Substitutions in a nanobody against a DUF4878 domain-containing protein

The target is a DUF4878 domain-containing protein: MKHLVICSLVLLFISCSQTKNLSPAETATIVAKSFFTKDEPVLKKHTTAEGYSSLITVQNMMPDSDKVIEVEILDEAIDKEIAWVKYKTTYDGKPGVFKLVKDNGQWMVTSKGPRERGPF

The starting nanobody, numbered sequentially like the target: ELQLVESGGGLVQAGGSLTVSCAASGRTFDIELMGWSRQAPGKERELVAVIIGAGTINYADTVKGRFTISRDNAKNTLYLQMNSLKPEDTAMYYCAAQMDRSINYLYWGQGTQVTVSG

Predicted structure:
């Protein structure tokens, strides 16, 4: 019993330190900030291949901004392996919505259909 | 669904002018961004011009001063007036629209061909 408890504690520490799993809201903050500042390596790291492709296409159509980009999370909804995050940024102050999926234990912004807004 | 249909393409001589149009139909009330991209044979699609929101406009450097983008909200129609056309402007011109601020999806039209002969 003491040996099993020690092994369980070690496994818990390994699990806790194995990866820093960002929340859907933390992931959305990184993605929104990297999108509006055109930080493509960071954007790619936190998006699915489909999500990255969609975002880069839109990003190429957006005007540059010299504002400091700050992100405000307005709402978050998590249902199993899917999450939705509503946010706004200092770019234009208008709300946006990300769809996220959990891929290999990491939340990633993915593509969404044109009318998908989640629960919001 | 939102549908985009381009028209007005054709053959024009270098130095000439042409206006292409994009008619939006269906669910048009949520459109926040409309724009034009173009793709020449064997090249990547590139931004030409965009209108965001109430009228923030951006142009690619290669067309700035020669092309004018405008939007008629009553007709749900986007225009691209192209002046001082060059053979390098030859491409398929695509209309794009983004509904609301869902920044990870664009609607595209089928395109209209613009050919500039020297």
């Amino acid at each position: 019993m003491k040996h099993l408890v020690i092994c369980s504690l070690v496994l818990l520490f390994i699990s806790c330190s194995q990866t820093k799993n960002l929340s859907p809201a933390e992931t959305a903050t990184i993605v929104a900030k990297s999108f509006f500042t055109k930080d493509e390596p960071v954007l790619k790291k936190h998006t699915t291949a489909e999500g990255y492709s969609s975002l880069i296409t839109v990003q190429n159509m957006m005007p540059d901004s010299d504002k400091v980009i700050e992100v405000e999370i307005l709402d978050e909804a998590i249902d199993k392996e899917i999450a939705w995050v509503k946010y706004k940024t200092t770019y234009d102050g208008k709300p946006g919505v990300f769809k996220l999926v959990k891929d290999n234990g990491q939340w990633m912004v993915t593509s969404k259909g044109p009318r998908e807004r989640g629960p919001f | 669904e939102l549908q985009l249909v381009e028209s007005g393409g054709g053959l024009v001589q270098a130095g000439g002018s042409l206006t292409v149009s994009c008619a939006a139909s269906g669910r048009t009330f949520d459109i926040e961004l409309m724009g034009w991209s173009r793709q020449a044979p064997g090249k990547e699609r590139e931004l030409v011009a965009v209108i965001i929101g109430a009228g923030t406009i951006n142009y690619a450097d290669t067309v700035k001063g020669r092309f004018t983008i405008s939007r008629d909200n009553a007709k749900n129609t986007l225009y691209l007036q192209m002046n001082s056309l060059k053979p390098e402007d030859t491409a398929m011109y695509y209309c794009a629209a983004q509904m609301d601020r869902s920044i990870n999806y664009l609607y595209w039209g089928q395109g209209t061909q613009v050919t500039v002969s020297g």

All structures and outcomes here are model predictions, and none has been tested by experiment.

Binder Ile52, in CDR2, rests against target Met62 and Pro63. Is I52R predicted to be affinity-enhancing, affinity-reducing or neutral? Affinity-reducing, so the starting design remains the reference, the best so far and the basis of the next mutant. The mutant cannot be placed reliably, but a charged arginine probably suits this nonpolar patch poorly.

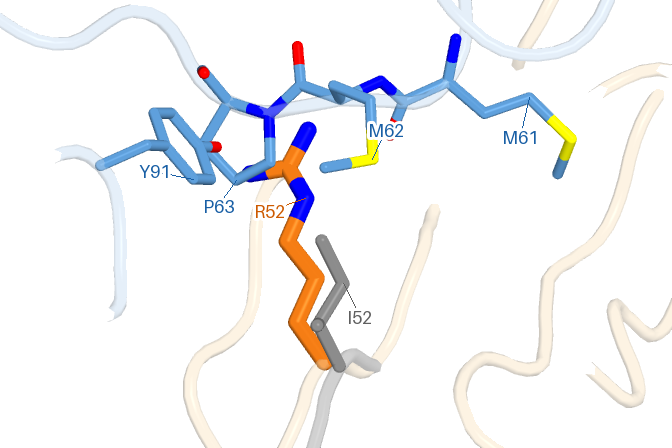
I52R overlaid on the reference pose, with the old side chain gray, the new one orange and target Met61, Met62, Pro63 and Tyr91 blue. These views use one predicted model apiece and draw its polar contacts as dashes; the text counts only contacts that most of the models share.

Binder Gly35 grazes target Met61, while binder Val50 and Tyr107 lie against target Met61 and Pro114, respectively. Any predicted binding penalty from G35R, V50P and Y107N together? Yes, a penalty. The new contacts are uncertain; crowding by arginine, strand distortion by proline or loss of the ring could each contribute.

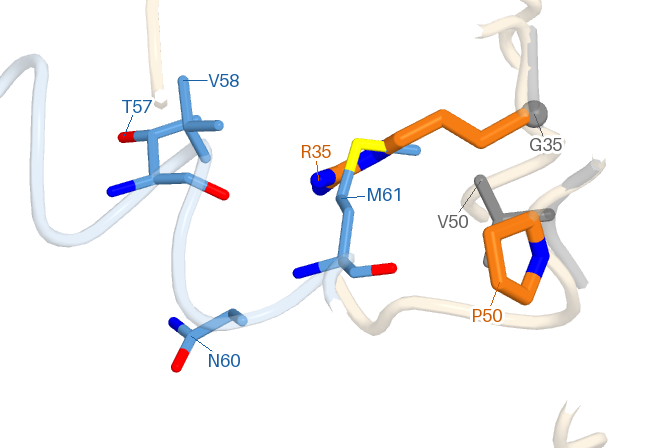
V50P and G35R overlaid on the reference pose, near target Val58 and Met61.

In CDR3, Gln98 brushes target Val58 and Tyr105 leans on target Pro114. Q98F with Y105M: keep or toss? Toss; predicted binding worsens. No dependable pose emerges. Aromatic rings pair well with proline, so losing the tyrosine may matter, though the two effects cannot be separated.

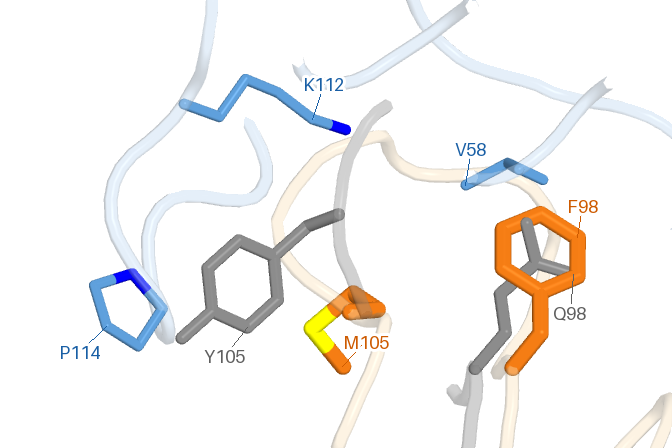
Y105M and Q98F with target Val58, Lys112 and Pro114.

R101L replaces an arginine that salt-bridges target Asp92 and touches target Lys94, while Y105V removes the ring beside target Pro114. Is this mutant expected to bind worse than the reference? Yes, worse. Its pose is unresolved, but the missing tyrosine is again a plausible cause.

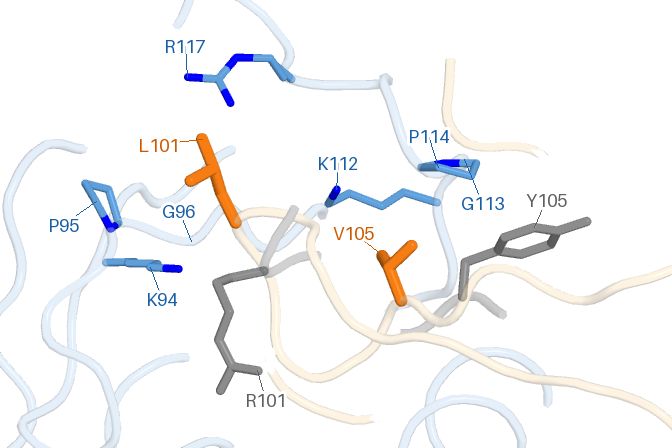
R101L and Y105V with target Lys94, Pro95 and Pro114.

Binder Ser102 hydrogen-bonds to target Lys112, and binder Ile103 sits among target Phe35, Phe36, Leu55 and Phe98. For someone deciding whether to order S102E with I103L, does it bind better or worse? Better, by prediction, and it becomes the reference. Binder Glu102 forms a salt bridge with target Lys112, while binder Leu103 keeps the phenylalanine contacts and trades target Leu55 for Tyr87. Charge pairing, pocket fit or both may be responsible.

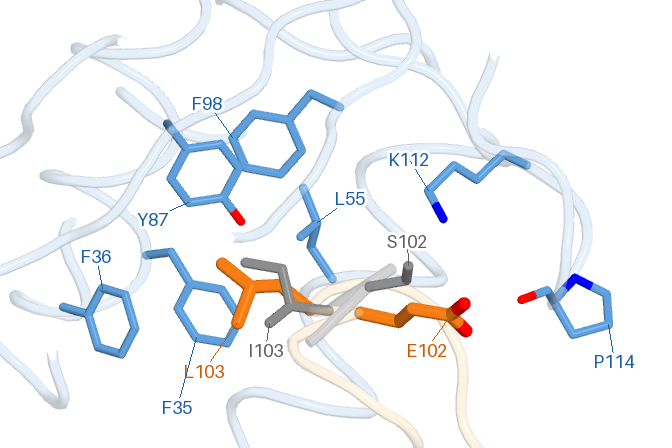
I103L and S102E with target Phe35, Phe36, Tyr87, Phe98 and Lys112.

L103P replaces the leucine in that aromatic pocket. Is predicted binding enhanced? No, diminished. The model settles on no clear arrangement, but proline is probably too short for the pocket and may constrain the loop.

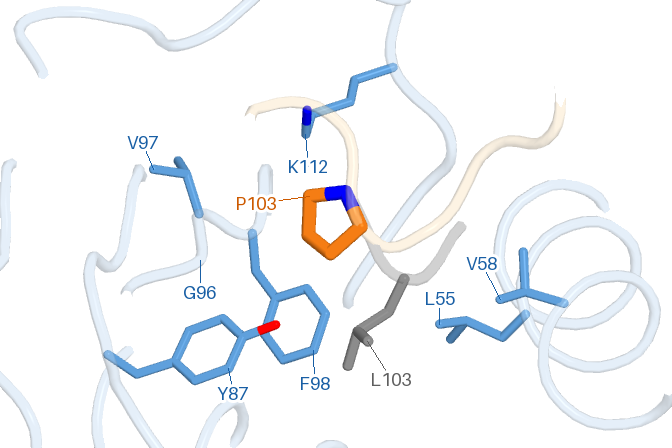
L103P overlaid on the reference pose, near target Leu55, Tyr87 and Phe98.

Binder Glu32 salt-bridges target Lys94, binder Leu33 skims target Met61 and Met62, and binder Leu103 occupies the pocket. Do E32K, L33A and L103I together count as affinity-enhancing, affinity-reducing or neutral? Affinity-reducing, in the model. Lysine facing lysine could be repulsive, but without a trustworthy pose or separate substitutions, that is conjecture.

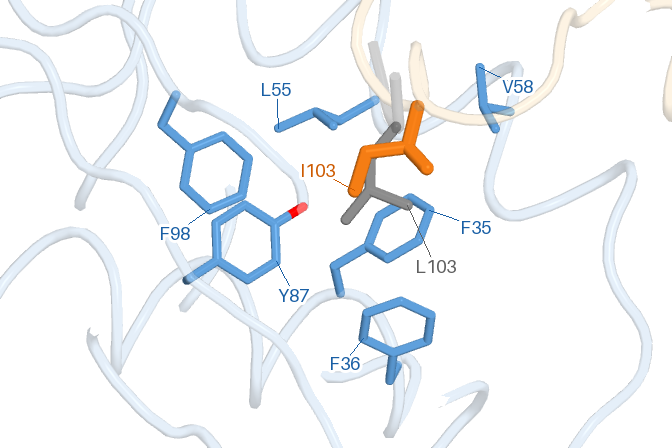
L103I with target Phe35, Phe36, Tyr87 and Phe98.

Binder Arg101 lies along target Asp92, Lys94, Pro95 and Gly96, pairing with the aspartate but approaching the positive lysine. Any predicted penalty from R101G? None; it is a bonus, and the mutant becomes the reference. Binder Gly101 makes backbone hydrogen bonds to target Tyr87 and Asp92. Removing the side chain probably lets the loop settle closer and relieves repulsion. That apparently outweighs lost bonds, including those from binder Glu32 and Asn104 to target Lys94 and Thr110, respectively.

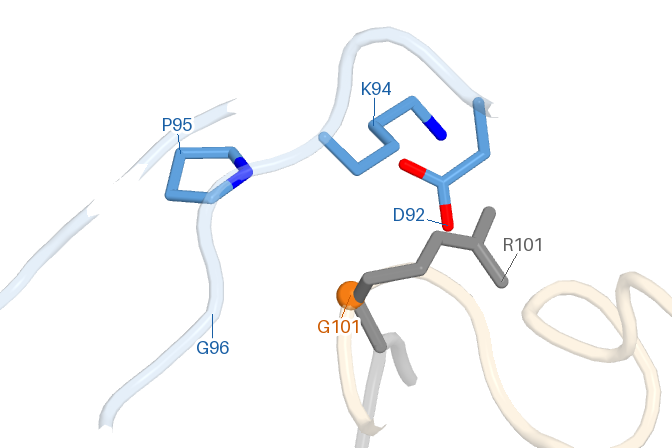
R101G with target Asp92, Lys94, Pro95 and Gly96.

Binder Asp100 salt-bridges target Lys94, binder Leu103 fills the pocket, and binder Leu106 covers target Thr57, Val58 and Met61. D100E, L103P and L106V together: keep or toss? Toss; predicted binding worsens greatly. Binder Pro103 meets target Gly96 instead of the aromatic rings, binder Val106 loses target Thr57, and binder Glu100 touches the lysine without a salt bridge. The backbone bonds of binder Gly101 also vanish. The vacated pocket is a likely contributor, given the result for L103P alone.

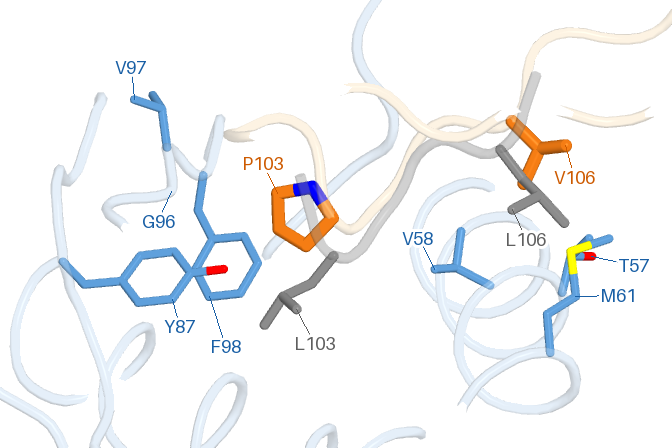
L103P and L106V with target Val58, Met61, Tyr87 and Gly96.

Binder Gln98 lightly contacts target Val58, Met62 and Tyr91, and binder Gly101 bonds to target Tyr87 and Asp92. Is Q98L with G101K predicted to bind worse than the reference? Yes, far worse. Binder Leu98 rests on target Val58, but binder Lys101 lacks the backbone bonds, and binder Leu103 loses target Tyr87 and Phe98. A long, positive side chain at 101 may push the loop out of place.

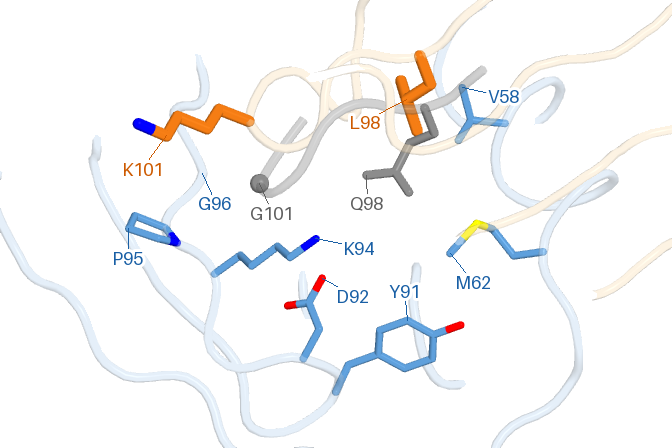
G101K and Q98L with target Val58, Asp92, Lys94 and Pro95.

Binder Phe29 has no lasting target contact, binder Asn58 touches target Pro63, and binder Asp100 pairs with target Lys94 near the negative target Asp92. Before ordering F29S, N58R and D100E together, should one expect better or worse binding? Better, by prediction, and all three enter the reference. Binder Arg58 hydrogen-bonds to the target backbone at Asn60 and Met62, and binder Leu103 gains a backbone bond to target Tyr87. Binder Glu100 still touches the lysine, without the salt bridge or the close approach to the aspartate, while binder Ser29 makes no steady contact. The new hydrogen bonds may explain the gain, but no substitution is isolated.

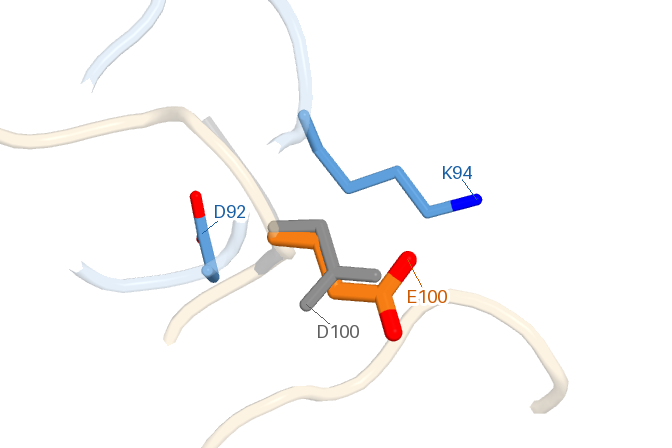
D100E with target Asp92 and Lys94.

L103Y replaces the leucine nestled among target Phe35, Phe36, Tyr87 and Phe98. Does it enhance modelled binding? No, it diminishes it. The tyrosine reaches target Met62 and hydrogen-bonds to target Asp92, but leaves target Tyr87 and Phe98, and binder Gly101 loses its backbone bonds. The ring seems too bulky for the loop to stay seated.

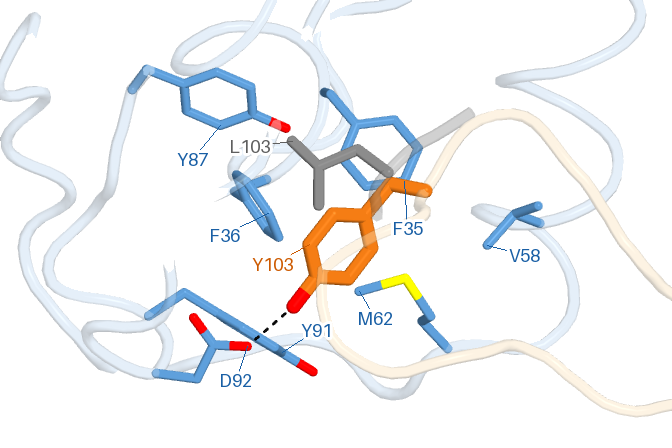
L103Y with target Phe35, Phe36, Met62, Tyr87 and Asp92.

Binder Gln98 just reaches target Val58, and binder Asn104 lies against target Leu55 and Phe98. Which category fits Q98N with N104A: affinity-enhancing, affinity-reducing or neutral? Strongly affinity-reducing, as computed. Binder Asn98 still grazes the valine, but binder Ala104 loses target Phe98 and binder Leu33 loses target Met62. Trimming position 104 may loosen the fit beside the pocket.

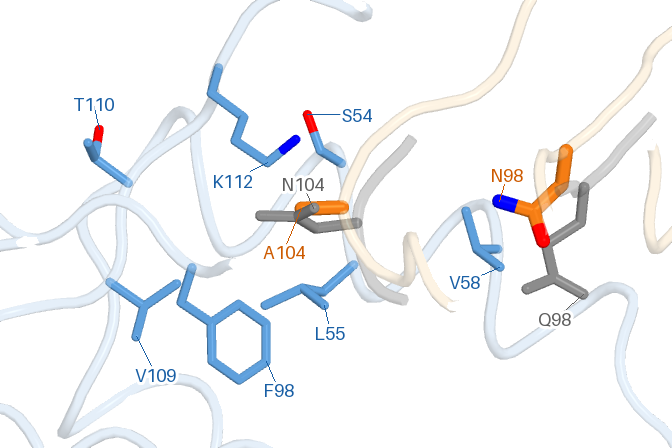
N104A and Q98N with target Leu55, Val58 and Phe98.

Binder Tyr105 still leans on target Pro114. Any predicted penalty from Y105N alone? Yes, a large one. The asparagine only skirts the proline and nearby residues, and binder Leu103 loses its backbone bond to target Tyr87. The broad ring probably braces CDR3, consistent with the earlier mutants carrying methionine or valine here.

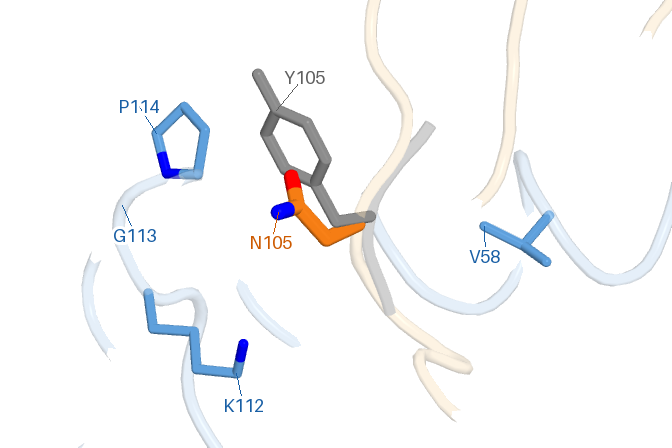
Y105N with target Val58, Lys112, Gly113 and Pro114.

Binder Asp30, in CDR1, makes no persistent target contact. D30S: keep or toss? Either; predicted binding is about the same, and the reference retains aspartate. The serine finds no steady partner either, which probably explains the indifference.

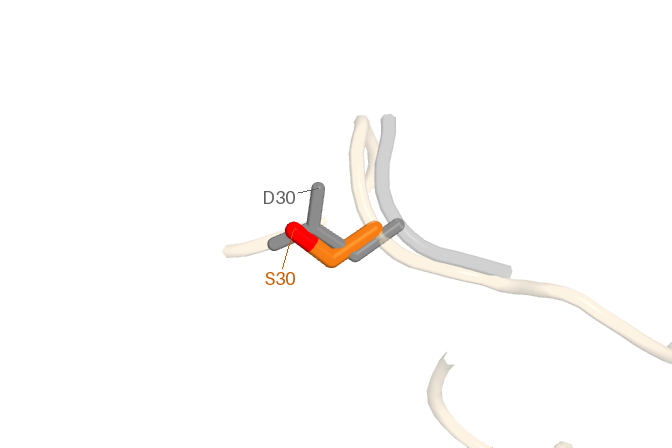
D30S, with no target residue near enough to draw.

Binder Asn104 contacts target Leu55 and Phe98, and binder Leu106 contacts target Thr57 and Val58. Is N104A with L106V expected to bind worse than the reference? Yes, much worse. The alanine keeps the same partners, while the new valine loses target Val58. Smaller side chains may fit less snugly, but these modest contact changes do not fully explain so large a drop.

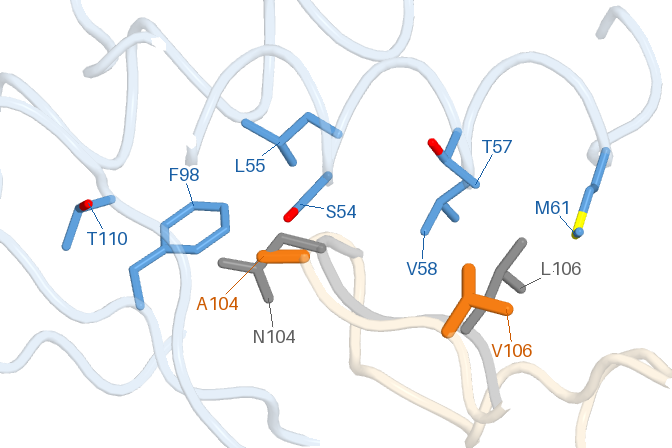
N104A and L106V with target Leu55, Thr57, Val58 and Phe98.

The best design carries F29S, N58R, D100E, R101G, S102E and I103L. It is predicted to bind far better than the start, with moderate confidence in its modelled interface.

Its sequence: ELQLVESGGGLVQAGGSLTVSCAASGRTSDIELMGWSRQAPGKERELVAVIIGAGTIRYADTVKGRFTISRDNAKNTLYLQMNSLKPEDTAMYYCAAQMEGELNYLYWGQGTQVTVSG

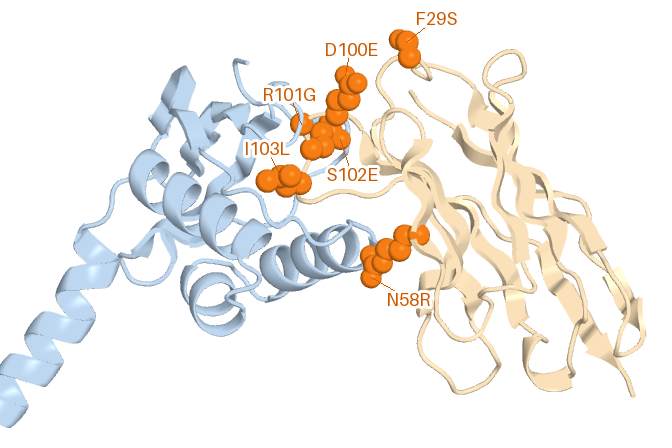
The whole final complex, with the target pale blue, the binder pale orange and side chains that differ from the start as orange spheres.

The predictions favor an interface carried by CDR3. Glycine at 101 allows backbone bonds to target Tyr87 and Asp92, leucine at 103 fits among target Phe35, Phe36, Tyr87 and Phe98, and tyrosine at 105 covers target Pro114. Binder Asn104 and Leu106 appear worth retaining against the target helix bearing Leu55, Thr57 and Val58, although neither is changed alone.

Around this core, the favored design sets nonpolar Leu33, Leu47, Val50 and Ile52 against the target stretch from Met61 to Pro63, with binder Arg58 bonding to the nearby backbone. Binder Arg58, Glu100 and Glu102 have support only in combinations, and the salt bridge from 102 is not evident in the final model. The predictions disfavor arginine at 52, proline or tyrosine at 103, loss of the ring at 105, long positive side chains at 101 and, less certainly, smaller residues at 104 and 106.